# Fitting an antibody to a YqgF/RNase H-like domain

How can antibody loops grip a surface that mixes greasy side chains, charged groups and backbone atoms in need of hydrogen bonds? That is the problem posed by this site on the YqgF/RNase H-like domain-containing protein of Ignisphaera aggregans, where helix, strand and loop meet. All structures and binding effects here are predictions from computer-built interfaces, not measurements.

Target: MDILNSYRALIKGIDENIKKINGIVLVDENGLKYINEMHIEIDGMILNIDVVGVEKSAIMSLIFSRTLSSEIKNIIIGIDYGEKIGLAVLVNSDIVFINSYRDRAIVLKIIKMFINSIDSARKIVRIGLPTKSHKGYNDFVNKLTNLLGDNVVIEFISENGSSRRKIGINGKKIDEDSLAAINIALQRVYNDEI

Starting antibody Fv: VH: EVQLVESGGGLVKPGGSLRLSCAASGFTFSDNPMNWVRQAPGKGLEWVGRIRSKADGFPTDYAAPVKGRFTISRDDSKNTLYLQMNSLKSEDTAVYYCTTPNLGSRYAEGFGYWGQGTLVTVSS VL: QSVLTQPPSVSGAPGQRVTISCTGSSSNNGLIGFVYWYQQLPGTAPKLIIYGDNKRPSGVPDRFSASKSGPSASLAITGLQAEDEADYYCQSLGGISDGLFVFGTGTKVTVL

In silico complex, binder last:
């Protein structure tokens, strides 16, 4: 629920005359039957909550709304550790989630939610080296490692994030810690301008 | 069977240049970061630098004593790692090792496989 | 600049236990991330014997063990044998100013 509040998902209802829906459709079993019986064309993703579950459905809906792709090739999570922890989630090189938190448990919970909601993808978590103090850093890294399965690669990034590019998302300004997390994630994918 | 074979070491005068090569086999070279580590005679191990994979855009990292003088590159078509050493100093005299990460492990920041090393001597 | 401090040497008789400490200096951050240990036999390249603080690669005897507690790590060799006579190095991540990887100063283990 907190993830959706951070990014406000667009949910469209059913119009009686709808013949085609572009985007994300969340259904229960009755909704799926209705779509089939009314021959409604879906150009996008259908998520059956009764099969997938609420949490996974919410995460997958967020991912699809940002990537416009039903196929997930990779997920890359960038972490800027500090007093306030920056967190960025990239799917297929598209930014699907960014925020920053003072509470380390919230960050770990969000990472777990994203990683566990994606079944078949290359999974990478990148964490920056501490800049001033590493108090609590090793404890966080140990908890992160124990949280994630063996198929999730954990990588440490040494580059300084203080020389940051200005990046806007939906016209919204990005705080310094969230921007640093994006730059940490991107260090493995983009060296040059797009 | 992972194999790393360094070459190109030799005697060079201070201020000179030398290029080391590391031929790799037995693993997917193009998917992995590669490192150089050196050891001065009778001394301990010292990390020199790293180059990451093409998928990451070939980023490089260098230890402070060599930054600006050494350049790491790779040719994935030849499974070969390179170290270009310029402005060499007597302090650069060492056996230079090519290393892999801890292959197949989530704890990949270790050095899993090492070559036999190649000796670089910087002397006037 | 950054270096992990190890004792220069330790020794033990065959069958005994020896330990090797590895600590970050007070002027640097301590042990960052995971700790790795290497054995270097005379005239040979180093060999990874411990990864991820306390895990052994396949083929490394279980008489090698390691632990990490706070800013310090320790390698233990039990049942000391003549072939264990070597140099041992710890390794961790460095801070931003220290380079990406840092090794310990090295410890010579002497048997006898």
């Amino acid at each position: 629920m907190d993830i959706l509040n951070s990014y406000r998902a667009l949910i469209k209802g059913i119009d009686e005359n709808i013949k085609k829906i572009n985007g994300i459709v969340l259904v229960d079993e009755n909704g799926l039957k209705y779509i089939n019986e009314m021959h409604i064309e879906i150009d996008g993703m259908i998520l059956n909550i009764d099969v997938v579950g609420v949490e996974k459905s919410a995460i997958m809906s967020l991912i699809f709304s940002r990537t416009l792709s039903s196929e997930i090739k990779n997920i890359i999570i960038g972490i800027d550790y500090g007093e306030k922890i920056g967190l960025a989630v990239l799917v297929n090189s598209d930014i699907v989630f960014i925020n920053s938190y003072r509470d380390r448990a919230i960050v770990l919970k969000i990472i777990k939610m994203f990683i566990n909601s994606i079944d078949s993808a290359r999974k990478i978590v990148r964490i920056g080296l501490p800049t001033k103090s590493h108090k609590g850093y090793n404890d966080f890294v140990n908890k992160l490692t124990n949280l994630l399965g063996d198929n999730v690669v954990i990588e440490f990034i040494s580059e300084n994030g203080s020389s940051r590019r200005k990046i806007g998302i939906n016209g919204k300004k990005i705080d310094e810690d969230s921007l640093a997390a994006i730059n940490i994630a991107l260090q493995r994918v983009y060296n040059d301008e797009i | 069977e992972v194999q790393l074979v360094e070459s190109g070491g030799g005697l060079v005068k201070p201020g000179g240049s030398l290029r080391l090569s590391c031929a790799a086999s037995g693993f997917t070279f193009s998917d992995n970061p590669m490192n150089w580590v050196r050891q001065a005679p009778g001394k301990g191990l010292e990390w020199v630098g790293r180059i990451r994979s093409k998928a990451d855009g070939f980023p490089t990292d260098y230890a402070a004593p060599v930054k600006g003088r050494f350049t790491i590159s790779r040719d994935d078509s030849k499974n070969t790692l390179y170290l270009q050493m310029n402005s060499l100093k007597s302090e650069d005299t060492a056996v230079y090792y090519c290393t892999t990460p801890n292959l197949g492990s989530r704890y990949a920041e270790g050095f899993g496989y090492w070559g036999q090393g190649t000796l670089v001597t910087v002397s006037s | 600049q950054s270096v992990l401090t190890q004792p220069p040497s330790v020794s033990g008789a065959p069958g005994q236990r020896v330990t090797i400490s590895c600590t970050g200096s007070s002027s640097n951050n301590g042990l960052i991330g995971f700790v790795y240990w290497y054995q270097q036999l005379p005239g040979t390249a180093p060999k990874l014997i411990i990864y991820g603080d306390n895990k052994r690669p396949s083929g490394v005897p279980d008489r090698f063990s390691a632990s990490k507690s706070g800013p310090s790590a320790s390698l233990a060799i039990t049942g000391l044998q003549a072939e264990d006579e070597a140099d041992y190095y710890c390794q961790s991540l460095g801070g931003i100013s220290d380079g990406l990887f840092v090794f310990g100063t090295g410890t010579k283990v002497t048997v006898l």

Numbering runs sequentially along each chain. Each variant is compared with the parent sequence, the best design up to that point.

## Heavy E109I

What happens when isoleucine replaces this CDR-H3 glutamate? The substitution is predicted to destabilize the complex greatly. E109 lies against target F156 and hydrogen-bonds to its backbone, whereas the variant has no reliable pose. Isoleucine's side chain cannot make that bond, which may explain the loss.

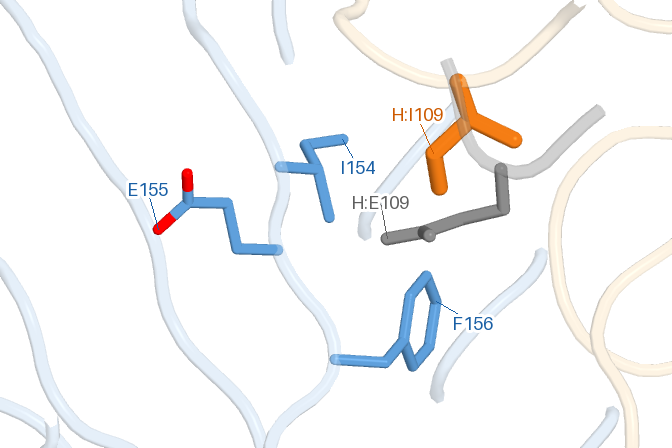
Heavy E109I near target I154, E155 and F156, with the old side chain gray, the new one orange and target residues blue. In every panel, a dashed line is a polar contact in that particular model; only those that persist from model to model count as bonds in the text.

## Heavy D56E/F58Y

How does CDR-H2 respond to a longer acid and an added hydroxyl? The pair is predicted to be harmful. D56 rests on target R188, while F58 has no consistent partner. The variant cannot be placed with confidence, and neither substitution can be singled out.

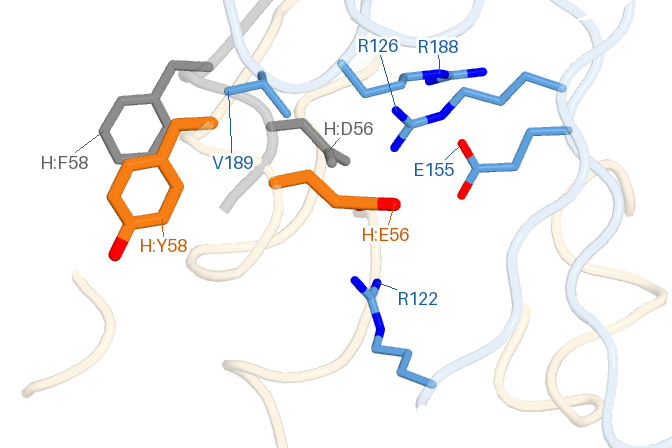
Heavy D56E/F58Y near target R126, R188 and V189.

## Light G94Q

What does glutamine do in place of a CDR-L3 glycine? It is predicted to stabilize the complex and joins the parent sequence. Both residues only graze target L129, so direct contacts do not explain the gain. The pose shifts, perhaps because the loop loses some of glycine's flexibility.

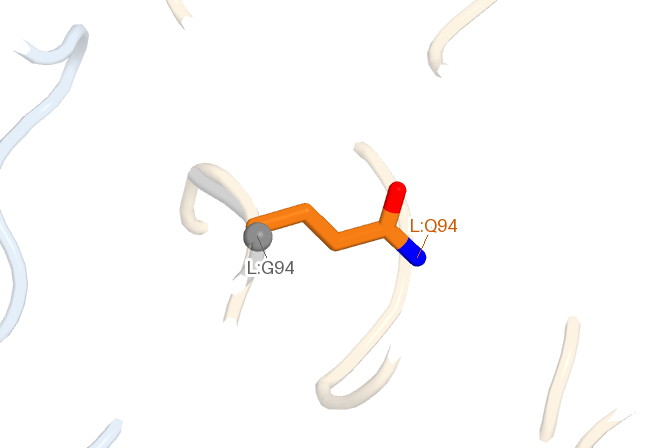
Light G94Q, with no target residue close enough to draw.

## Light G30A

Does an added methyl in CDR-L1 matter? It is predicted to be harmless but no help, and is not kept. G30 only brushes target S133, while A30 forms a backbone hydrogen bond to it. Light I96 also gains one with target P130, showing that extra bonds need not improve a design.

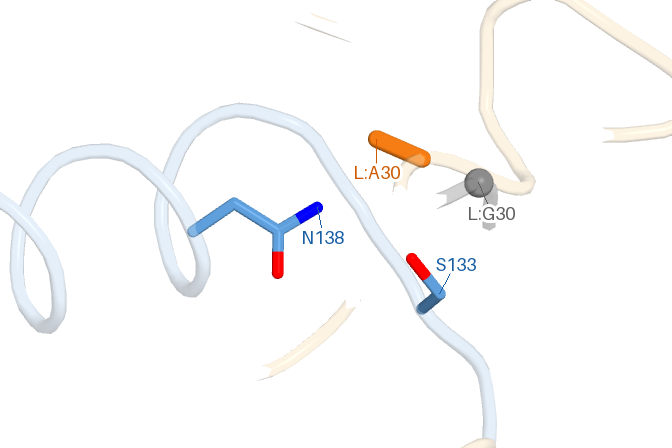
Light G30A near target S133 and N138, with the old binder laid onto the new pose.

## Heavy A108R

What follows when a small CDR-H3 residue becomes long and positive? Arginine is predicted to be helpful and is carried forward. Alanine has no lasting contact, but R108 reaches target V153 and Y190 and hydrogen-bonds to the N191 backbone. Its reach probably matters, although the pose also shifts and light I96 gains a backbone bond with target P130.

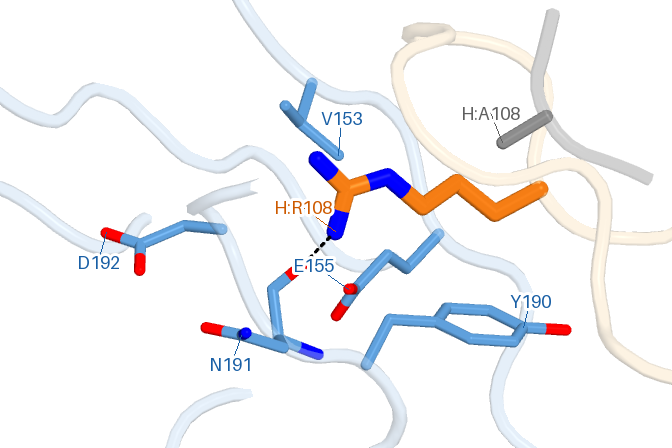
Heavy A108R near target V153, E155, Y190 and N191.

## Light I32L

Does the branch point of this CDR-L1 side chain matter? Predicted stability hardly changes, and isoleucine stays. Both isomers sit against target P130 and Y137, suggesting that this patch accepts either hydrophobic shape.

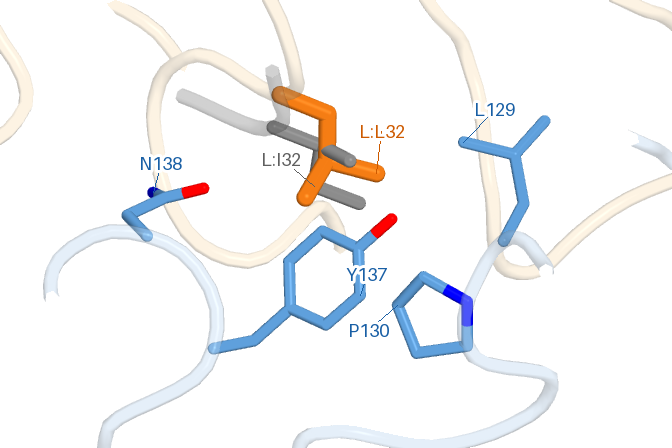
Light I32L near target P130 and Y137.

## Heavy Y107K

How does lysine compare with tyrosine in CDR-H3? It is predicted to be very harmful. Y107 leans on target T145, and the lysine variant finds no dependable pose. A flexible, charged chain may be a poor replacement for a broad ring, whether against the helix or in supporting the loop.

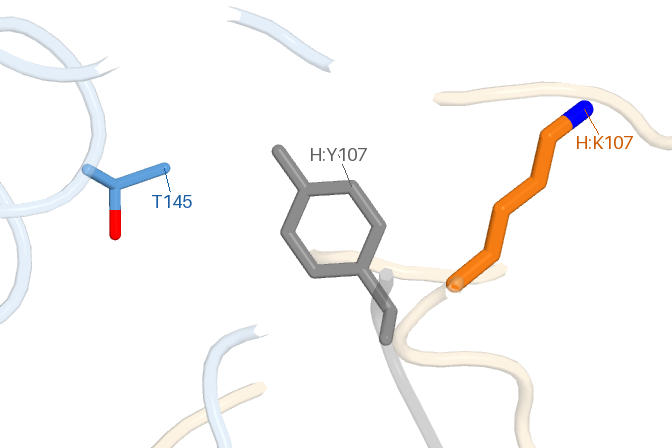
Heavy Y107K near target T145, with the variant laid onto the earlier design's pose.

## Heavy R108K

What if one positive CDR-H3 residue replaces another? The swap is predicted to be neutral, so arginine remains. Lysine keeps target Y190 but gives up V153 and N191. Light N29 gains a backbone bond to target N138, while heavy Y107 leaves target T145 and light I96 leaves target L129. Length and charge seem to matter more than arginine's particular contacts.

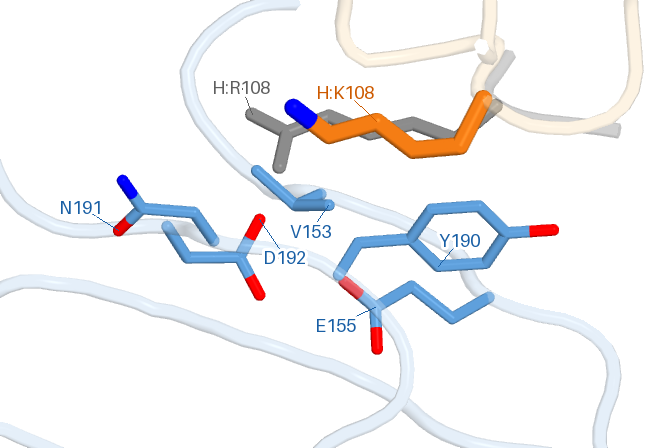
Heavy R108K near target V153, E155, Y190 and N191.

## Heavy N32Y

What comes of placing tyrosine at this CDR-H1 position? It is predicted to be harmless, without a gain, and is set aside. Asparagine skims target V189, and tyrosine finds no regular partner, so this position appears peripheral.

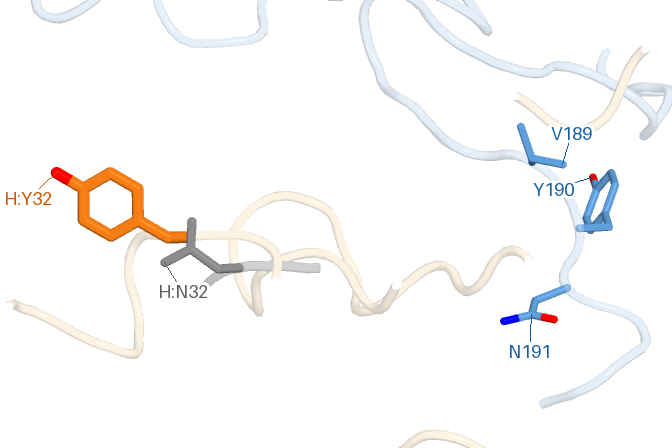
Heavy N32Y near target V189, Y190 and N191.

## Heavy D56M/light F34M

How do methionines fare in CDR-H2 and CDR-L1? Together they are predicted to destabilize the complex severely. Heavy D56 hydrogen-bonds to the backbone of target R188 and V189, while light F34 covers target V141, T145 and F156. The variant has no trustworthy pose. Losing the carboxylate, the rigid ring or both could be responsible.

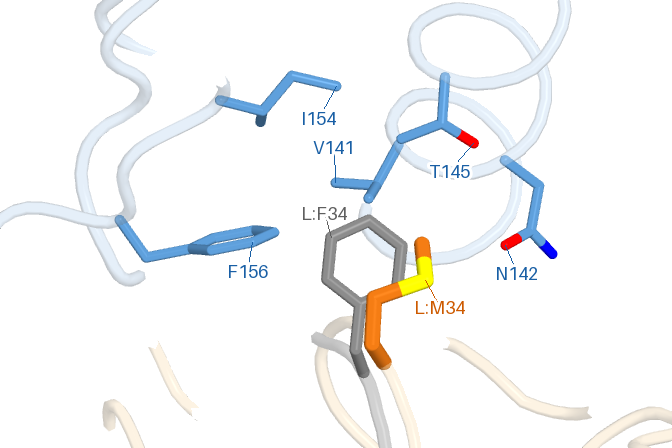
Light F34M near target V141, T145 and F156.

## Light G33S

What is the effect of serine at this CDR-L1 glycine? The prediction is that it is harmful. A backbone hydrogen bond to target N138 gives way to contact with target F156. The pose shifts, separating light I32 from target P130, and light I96 from both L129 and P130. Even a small side chain may push the loop out of place.

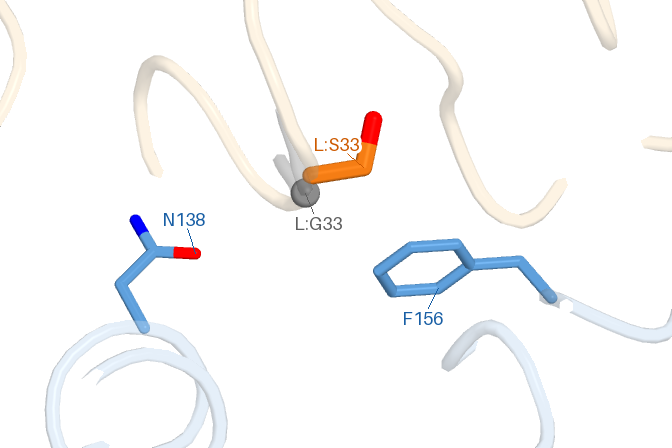
Light G33S near target N138 and F156.

## Heavy R106N/R108A

What happens when asparagine and alanine replace these CDR-H3 arginines? A large destabilization is predicted, with no convincing pose. R106 forms a salt bridge with target D150, hydrogen-bonds to the backbone of L148, G149 and V152, and pairs backbone to backbone with I154. R108 reaches target V153, Y190 and N191. Earlier designs bind in the models with A108, which casts suspicion on R106N, but it is not tested alone.

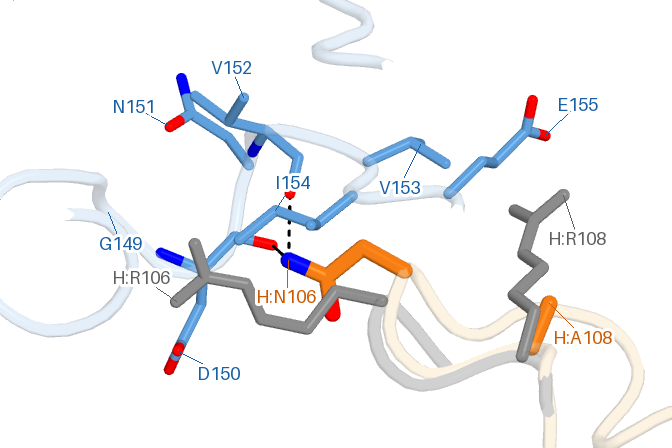
Heavy R106N/R108A near target G149, D150, V152 and V153.

## Light L93V/L100F

What if one CDR-L3 leucine shrinks while another becomes aromatic? The combination is predicted to stabilize the complex, and both substitutions enter the parent sequence. V93 keeps target L129 but releases F156, while F100 presses on target L129 and S158, which leucine hardly reaches. The smaller valine may make room for the ring.

Elsewhere, heavy R108 gains target E155, light I32 gains target L129 and light F34 gains target I154. Light I96 loses its hold on target L129 and P130.

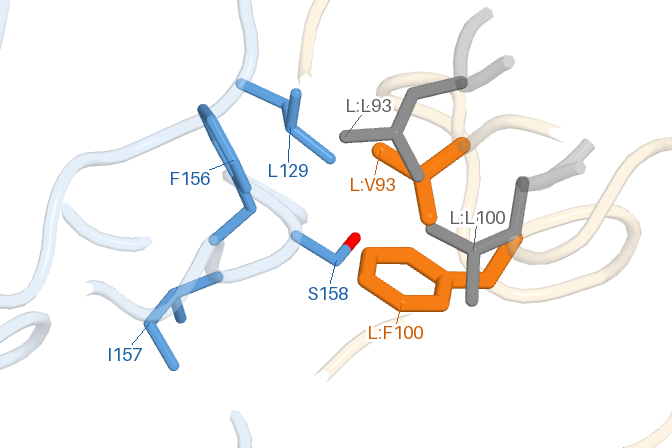
Light L93V/L100F near target L129, F156 and S158.

## Light I32L

How does this CDR-L1 swap behave beside the altered CDR-L3? Again it is predicted to make no real difference, and I32 is retained. Either isomer touches target L129, P130 and Y137.

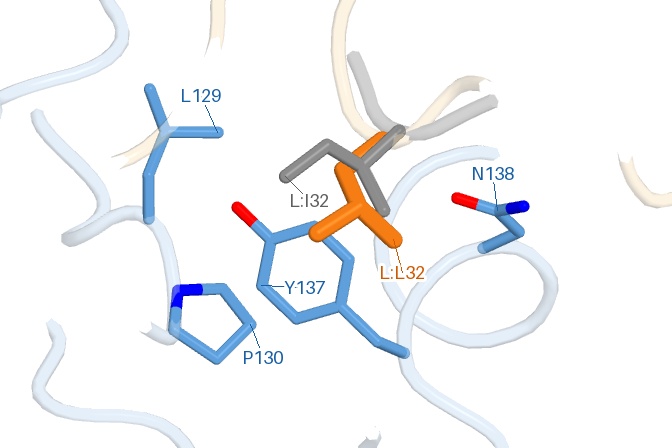
Light I32L near target L129, P130 and Y137.

## Heavy R52K

What does lysine do in place of this CDR-H2 arginine? The complex is predicted to be about as stable, so R52 stays. Both donate a hydrogen bond to target Q187, and lysine also lies against it. Heavy D56 gains contact with target Q187 and a salt bridge with R126, while light F34 loses target I154. Either donor seems adequate.

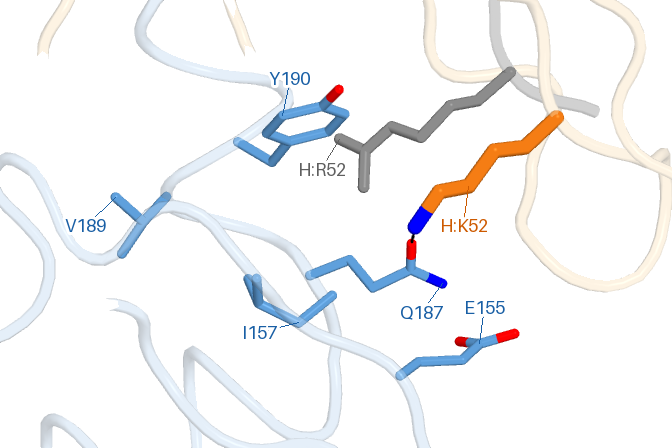
Heavy R52K near target E155, Q187 and V189.

## Light F100L

What if this CDR-L3 position returns to leucine while V93 stays? The reversal is predicted to be harmful. Leucine touches target S158 but misses L129, whereas phenylalanine spans both. This isolates a contribution from the ring, at least alongside V93.

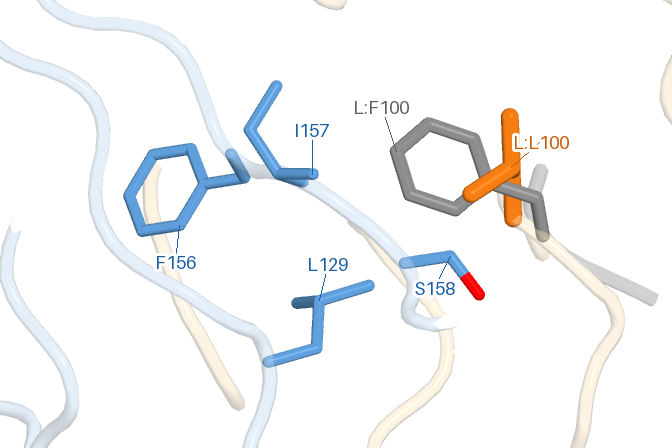
Light F100L near target L129 and S158.

## Heavy P59M/light F100I

How does methionine in CDR-H2 combine with isoleucine in CDR-L3? The pair is predicted to destabilize the complex. Heavy P59 has no stable contact, and methionine only skirts target N160 and Q187. Light I100 keeps target L129 but misses S158. Heavy R108, light I32 and light F34 also lose target E155, L129 and V141, respectively. An aliphatic side chain again seems too small at light 100, though heavy P59M may share the cost.

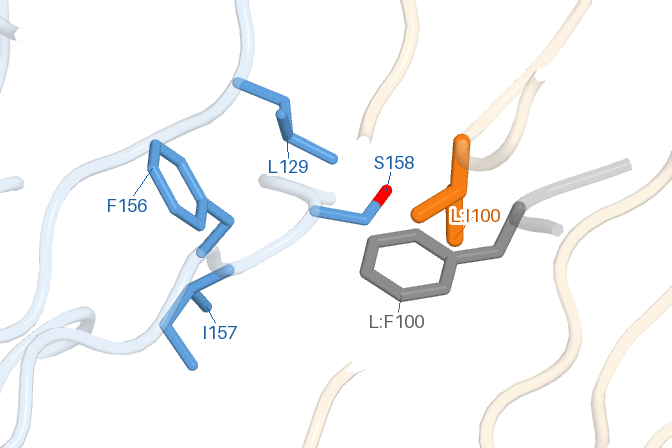
Light F100I near target L129 and S158.

## What this target wants

The best design carries heavy A108R and light L93V/G94Q/L100F. It is predicted to form a far more stable complex than the start, with moderate confidence in the modelled interface.

Final antibody Fv: VH: EVQLVESGGGLVKPGGSLRLSCAASGFTFSDNPMNWVRQAPGKGLEWVGRIRSKADGFPTDYAAPVKGRFTISRDDSKNTLYLQMNSLKSEDTAVYYCTTPNLGSRYREGFGYWGQGTLVTVSS VL: QSVLTQPPSVSGAPGQRVTISCTGSSSNNGLIGFVYWYQQLPGTAPKLIIYGDNKRPSGVPDRFSASKSGPSASLAITGLQAEDEADYYCQSVQGISDGFFVFGTGTKVTVL

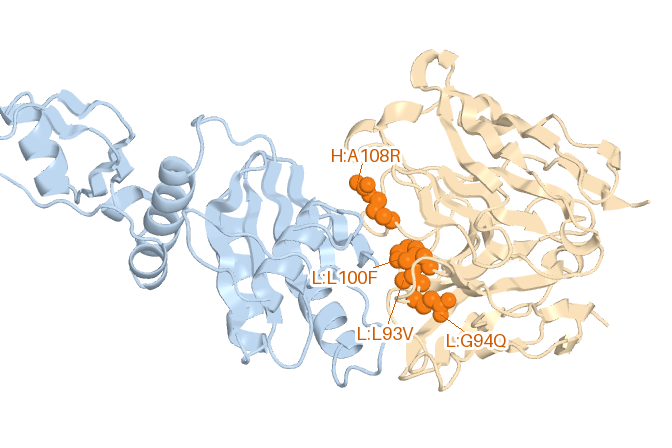
The final complex, with the target pale blue, the binder pale orange and side chains that differ from the start as orange spheres.

The predictions favor a CDR-H3 that meets the target's backbone and acids with polar groups. Heavy R106 pairs with target D150 and nearby backbone, and heavy E109 bonds to the backbone of target F156. Heavy 108 suits a long positive side chain, with arginine forming a salt bridge to target E155 in the final model. Heavy 107 prefers tyrosine to lysine beside target T145, and heavy 52 accepts arginine or lysine at target Q187.

From the light chain, the models favor hydrophobic cover: F100 across target L129 and S158 with V93 alongside, isoleucine or leucine at 32 against target P130 and Y137, and F34 over target V141, T145, I154 and F156. Light Q94 is also favored, for reasons the contacts leave open.

The predictions argue against isoleucine at heavy 109, serine at light 33 and smaller aliphatic residues at light 100. Replacing heavy D56, heavy R106 or light F34 also looks risky, although each is changed only as part of a pair.